# Designing a nanobody against a bacterial carrier domain

The surface this nanobody covers is a mostly helical face, bordered by a loop, on a carrier domain-containing protein from the candidate phyla of bacteria. All structures and binding changes here are computational predictions, not measurements.

Target: MRRAAGTGPAFMTDRDALLEALRAIVARVAGPTRAPAGDMGAETPLTEGGWWLDSVELLEVIVACETEFGITFEPASDLVDDAFRTLGTLAAVIQTKNPELSRA

Starting nanobody: EVQLVESGGGLVQPGGSLRLSCAASGGTTSRSIRGWFRQAPGKEREFVAAILLRYGLTAYADSVKGRFTISADNSKNTAYLQMNSLKPEDTAVYYCAKLLSSRFADWGQGTLVTVSS

A model of the two together, with the target as the first chain:
């Protein structure tokens, strides 16, 4: 008897998939010399203490997110400082712009 | 291929102002990032300012915050760097660049800015 969706080794939550895609984007922008060793999860800072992205690299992440996820940000509400604190805060903004990416 | 042409450099006294222009030819996209860098004699090239053309979002080096302003006119495919309160330490060749990823591409030829009495 098959289990309902959301169980089994082949399934990831839509939020987990979004976080993995974001991690890949950030890793590509940061390059191999600045990627954090160890866990690179939702709470890893994008700047100090984590990925160490500078202001230009954060702009690159914005462009990559629009391309990858097919979204358009609203700068006054979406692109505020808190949005870029961690992978998790950025994922939350993206979920708002395209809810189908991360339904759990 | 995109070509970038800087203009507006010159000799200016300390405390003066200059406005640099960076005109792009060839294809353009509102999703690109335009940046300004500078290189003083005997020093490595350093970041000055950048703008994400689509949203007008800007980033500045700490050494120029409050004195320099980057802007763009997308209809002319041109980015500008307004440099106010210039200091002798701002003397450098200023380069425009297109920044789409962690790889810098499409550098201009550079324009010399000299700040001297």
């Amino acid at each position: 008897m098959r289990r309902a969706a959301g169980t089994g080794p082949a399934f990831m939550t839509d939020r987990d998939a979004l976080l993995e895609a974001l991690r890949a984007i950030v890793a590509r922008v940061a390059g191999p010399t600045r990627a954090p060793a160890g866990d690179m999860g939702a709470e890893t800072p994008l700047t100090e203490g984590g990925w160490w992205l500078d202001s230009v690299e954060l702009l690159e992440v914005i462009v990559a997110c629009e391309t990858e996820f097919g979204i358009t940000f609203e700068p006054a509400s979406d692109l505020v400082d808190d949005a870029f604190r961690t992978l998790g805060t950025l994922a939350a903004v993206i979920q708002t712009k395209n809810p189908e990416l991360s339904r759990a | 291929e995109v070509q970038l042409v800087e203009s507006g450099g010159g000799l200016v006294q300390p405390g003066g102002s200059l406005r640099l222009s960076c005109a792009a030819s060839g294809g353009t996209t509102s999703r690109s990032i335009r940046g300004w860098f500078r290189q003083a004699p005997g020093k490595e090239r350093e970041f000055v300012a950048a703008i994400l053309l689509r949203y007008g979002l800007t980033a500045y080096a700490d050494s120029v915050k409050g004195r320099f302003t980057i802007s763009a006119d997308n209809s002319k495919n041109t980015a500008y760097l307004q440099m106010n309160s210039l200091k002798p330490e701002d003397t450098a060749v200023y380069y425009c660049a297109k920044l789409l990823s962690s790889r810098f591409a499409d550098w201009g030829q550079g324009t010399l800015v000299t700040v001297s009495s």

Residues are numbered sequentially along each chain, not by an antibody scheme. Every mutation is in the binder and is made on the parent sequence, meaning the best design so far.

## CDR2 and its neighbouring loops

Trial 1 combines Ile33→Ala, Ala50→Met, Tyr55→Lys and Leu100→Asn, and the sequence is predicted to bind more loosely. Neither it nor the starting design docks reliably, so contacts cannot explain the drop.

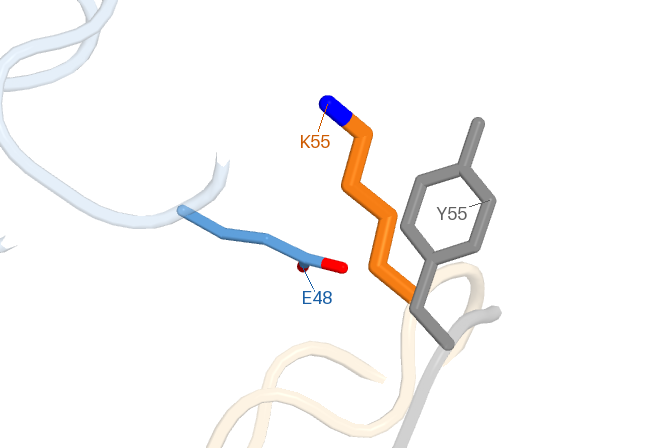
Tyr55→Lys with target Glu48, the old binder overlaid on the new pose; close-ups show old side chains in gray, new ones in orange and target residues in blue. Only one of the repeated predictions is pictured each time, with dashes for its possible hydrogen bonds; the discussion ignores those that don't recur across predictions.

In trial 2, the Arg31→Tyr, Tyr55→Leu and Leu57→Arg variant is a weaker predicted binder. Its placement is also uncertain, and no single mutation can be blamed.

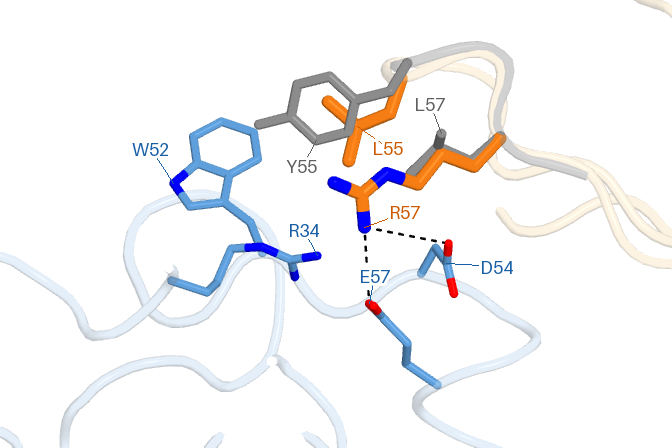
Tyr55→Leu and Leu57→Arg with target Arg34, Trp52, Asp54 and Glu57, the old binder overlaid on the new pose.

For trial 3, Tyr55→Glu with Ser102→Ile, the computed result is a loss. There is still no dependable interface to interpret.

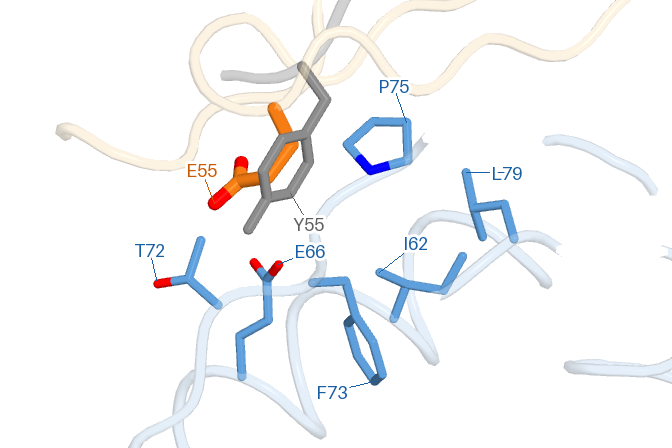
Tyr55→Glu with target Ile62, Glu66, Phe73 and Pro75.

With Leu52→Phe, Tyr55→Arg and Ser102→Gly, trial 4 is modelled to engage the target less strongly. The pose remains unresolved, so the starting design stays the parent sequence.

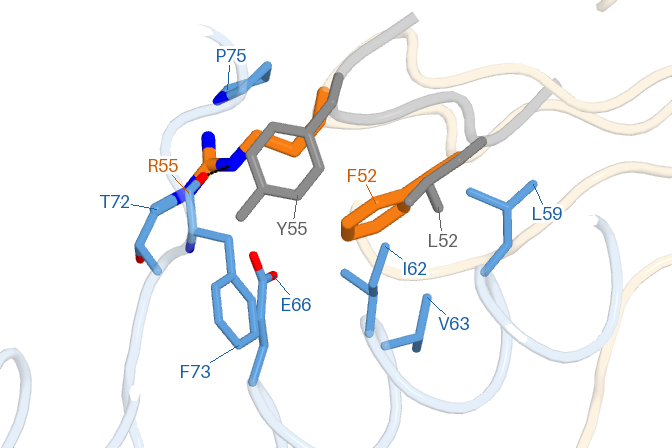
Tyr55→Arg and Leu52→Phe with target Leu59, Ile62, Val63 and Glu66.

## CDR2 and CDR3 along the helical face

Trial 5 carries Tyr55→Leu, Leu99→Arg and Ser102→Tyr, and is predicted to bind more tightly. A credible pose appears: binder Leu55 rests against target Pro75, while Arg99 lies on target Val56 and forms a salt bridge with target Glu60. The backbone of binder Tyr102 also hydrogen-bonds to that glutamate. Pairing the charge may anchor CDR3, though the mutations share the credit. All three carry forward.

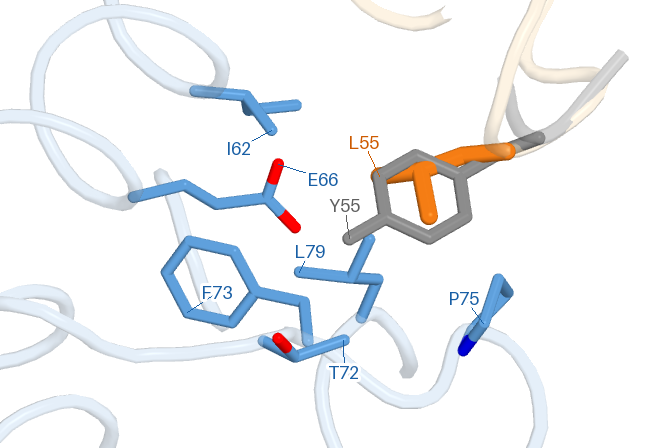
Tyr55→Leu with target Ile62, Phe73, Pro75 and Leu79.

Trial 6, Gly56→Gln plus Phe104→Trp, gives a stronger predicted binder and becomes the parent sequence. Binder position 56 has no lasting target contact either way. Trp104 meets target Val56 as the phenylalanine did, and its larger ring may cover that hydrophobic side chain better.

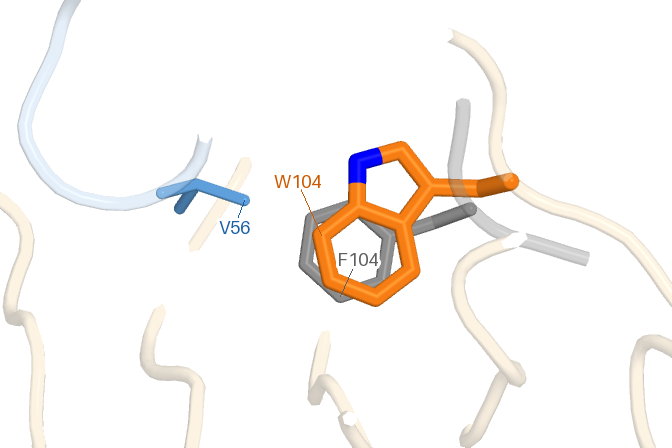
Phe104→Trp with target Val56.

Ala59→Arg and Tyr102→Trp, in trial 7, come out as a computed loss. Binder Arg59 keeps alanine's contact with target Ser55 and adds target Leu59, and binder Ser101 gains a hydrogen bond to the backbone of target Arg28. Trp102 retains the tyrosine's contacts with target Gly31, Pro32 and Glu60 but loses Val29. That loss, or a charge beside leucine, may outweigh the additions.

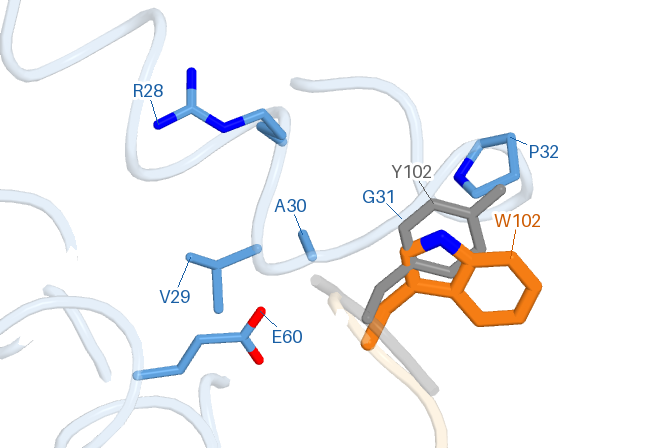
Tyr102→Trp with target Val29, Gly31, Pro32 and Glu60.

The Arg54→Lys and Ser101→Trp variant of trial 8 is expected to engage more strongly, and both mutations are kept. Binder Lys54 preserves the salt bridge to target Glu66. Trp101 keeps serine's backbone hydrogen bond to target Glu60 and adds contact with target Arg28, Val29 and Ala64, plausibly burying more nonpolar surface.

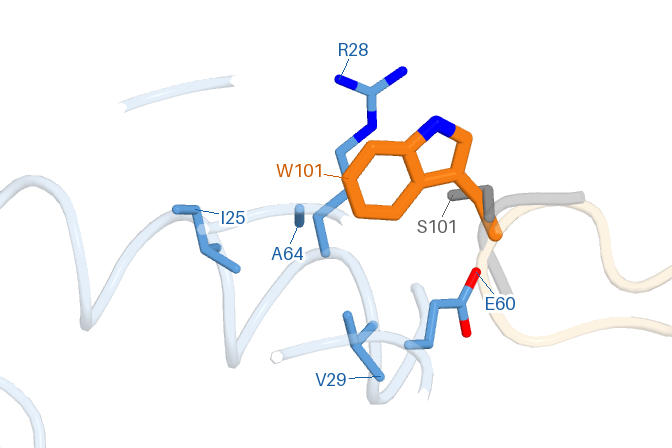
Ser101→Trp with target Arg28, Val29, Glu60 and Ala64.

Trial 9 introduces Arg31→Glu and Arg99→His, and predicted binding is far looser. The pose becomes unreliable. In the parent sequence, Arg31 hydrogen-bonds to target Thr67 and Arg99 pairs with target Glu60. Adding an acid and substituting a mostly neutral histidine probably suits this acidic helix poorly.

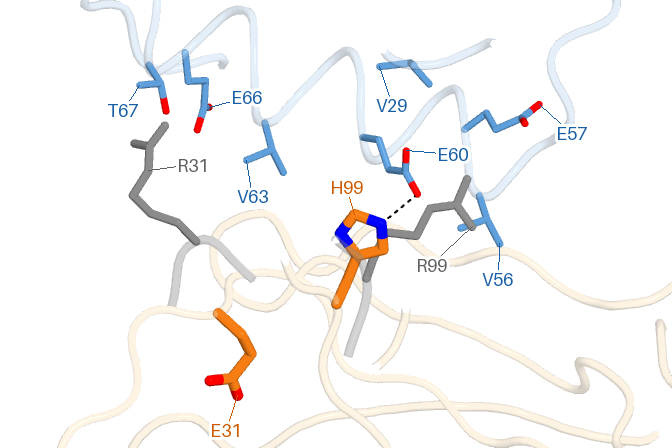
Arg99→His and Arg31→Glu with target Val56, Glu60, Glu66 and Thr67.

Trial 10, Ala59→Tyr with Tyr102→Ile, is a much weaker predicted binder. It no longer docks convincingly. Tyrosine may crowd the spot where alanine met target Ser55, or branched isoleucine may fail to replace the ring against target Gly31 and Pro32.

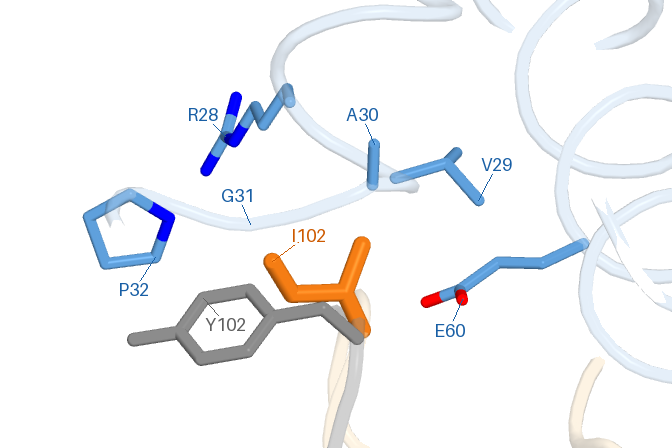
Tyr102→Ile with target Val29, Gly31, Pro32 and Glu60, the variant overlaid on the earlier design's pose.

## The patch around target Leu59, Ile62 and Val63

Trial 11 makes Ile33→Leu, Leu52→Ile, Leu55→Asp and Leu100→Pro, for a large computed loss. Binder positions 33 and 52 keep their partners on this patch, and position 100 still only grazes target Glu60. Asp55, however, trades contact with target Pro75 for a place near the like-charged Glu66, making repulsion the likeliest cause. The binder also loses Lys54's salt bridge, Arg31's hydrogen bond and Leu57's contact with target Leu59.

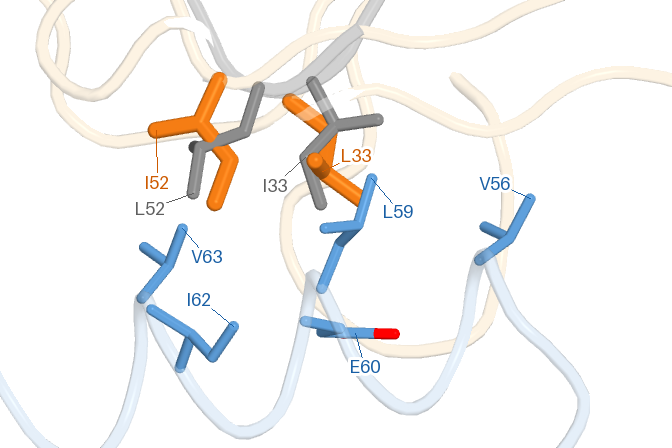
Ile33→Leu and Leu52→Ile with target Leu59, Glu60, Ile62 and Val63.

With Leu52→Arg, Leu55→Phe and Trp104→Pro, trial 12 is modelled to engage far less strongly. No trustworthy pose remains. Arginine puts a charge where leucine sat against target Leu59, Ile62 and Val63, phenylalanine adds bulk where leucine met target Pro75, and proline removes the ring from target Val56. Any of these could be responsible.

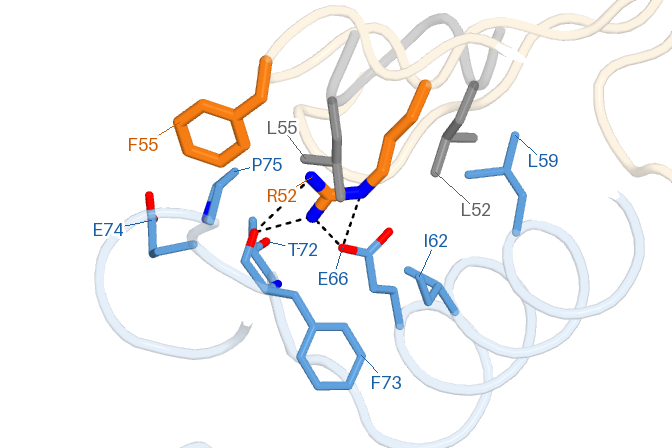
Leu52→Arg and Leu55→Phe with target Leu59, Ile62, Phe73 and Pro75.

## CDR3 around target Glu60

Trial 13 combines Ala59→Leu, Arg99→Trp, Trp101→Asn and Tyr102→Glu, and is predicted to bind far more loosely. Its placement is uncertain. The cation that paired with target Glu60 is gone, and an acid occupies a position whose backbone bonded to that glutamate, so charge mismatch is a reasonable guess.

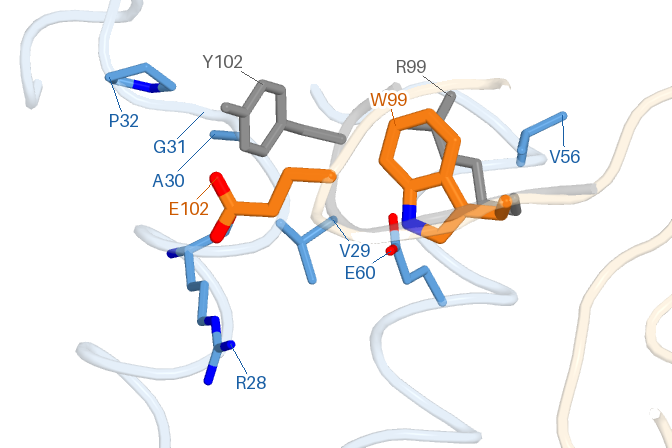
Tyr102→Glu and Arg99→Trp with target Val29, Pro32, Val56 and Glu60, the variant overlaid on the earlier design's pose.

In trial 14, the Arg99→Tyr, Trp101→Asn and Tyr102→Ser variant is a weaker predicted binder. Binder Tyr99 still touches target Val56 and hydrogen-bonds to target Glu60, but cannot form a salt bridge. Ser102 adds a hydrogen bond to that glutamate while giving up target Gly31 and Pro32, and Asn101 loses the tryptophan's contacts. Neutral hydrogen bonds apparently do not repay the lost charge and ring contacts.

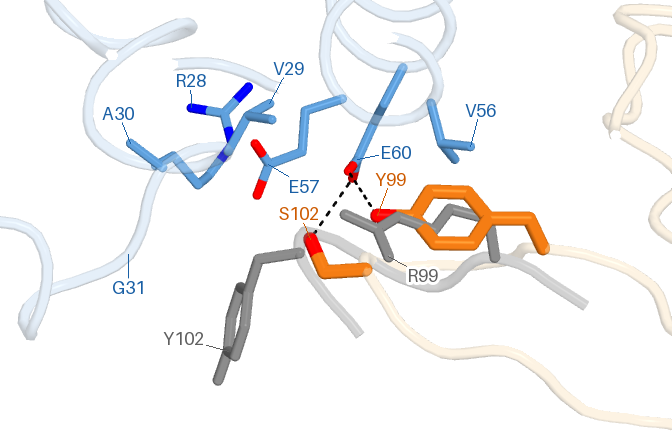
Tyr102→Ser and Arg99→Tyr with target Val29, Gly31, Val56 and Glu60.

## CDR1 and the end of the helix

For trial 15, Thr28→Ile, Arg31→Tyr, Arg34→Met and Trp101→Asn, the computed result is a gain, and all four carry forward. Where Arg31 reached only target Thr67, Tyr31 lies across target Val63, Glu66 and Thr67 and hydrogen-bonds to Glu66. Binder positions 28 and 34 stay out of steady contact, and 101 now drops out too. Binder Tyr102 leaves target Gly31 and Pro32 to lie against target Arg28 and Glu60, hydrogen-bonding to the arginine. The tyrosines may together make up for the missing tryptophan.

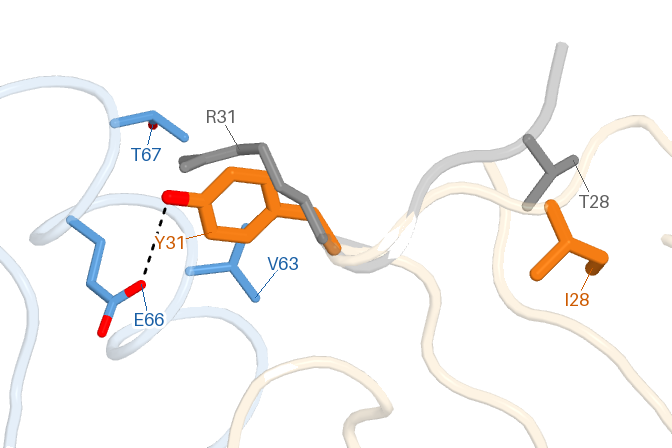
Arg31→Tyr and Thr28→Ile with target Val63, Glu66 and Thr67.

The Tyr31→Thr and Arg99→Tyr variant of trial 16 is expected to engage far less strongly. Short Thr31 only brushes target Val63 and Glu66. Tyr99 swaps the salt bridge with target Glu60 for a hydrogen bond and leaves target Val56. Elsewhere, the binder gains contacts with target Val63, Thr72 and Phe73, but Leu52, Leu57 and Tyr102 part from target Leu59, Pro75 and Val29, respectively. Weakening both anchors seems to let the binder shift.

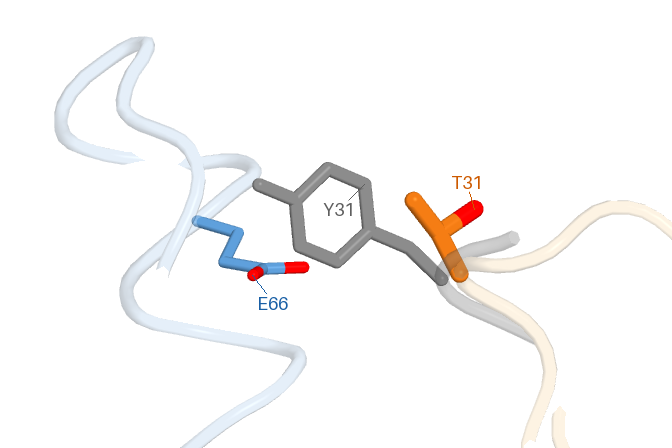
Tyr31→Thr with target Glu66, the old binder overlaid on the new pose.

## The whole interface

The best design is that of trial 15, which has a confidently modelled interface and far better predicted binding than the start.

Final nanobody: EVQLVESGGGLVQPGGSLRLSCAASGGITSYSIMGWFRQAPGKEREFVAAILLKLQLTAYADSVKGRFTISADNSKNTAYLQMNSLKPEDTAVYYCAKRLNYRWADWGQGTLVTVSS

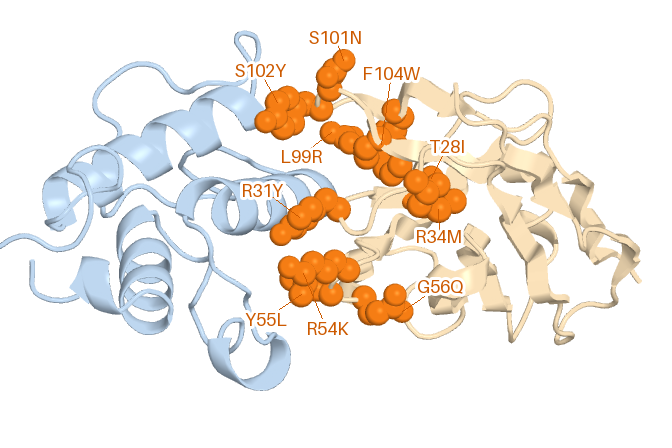
The final complex, with the target pale blue, the binder pale orange and side chains that differ from the start as orange spheres.

The predictions favor a hydrophobic centre flanked by paired charges. Binder Ile33, Leu52 and Leu57 together cover target Leu59, Ile62, Val63 and Pro75, while binder Phe47 and Trp104 cover target Val56. Binder Arg99 pairs with target Glu60, and a lysine or arginine at binder position 54 pairs with target Glu66. Tyrosines suit binder positions 31 and 102, offering both a flat ring and a hydrogen bond. Binder position 101 can do without a ring in this final setting.

Because mutations came in groups, the cautions are inferences. The predictions favor keeping binder position 59 small beside target Ser55 and position 52 nonpolar. They argue against acids at binder positions 31, 55 and 102, and most consistently against giving up Arg99.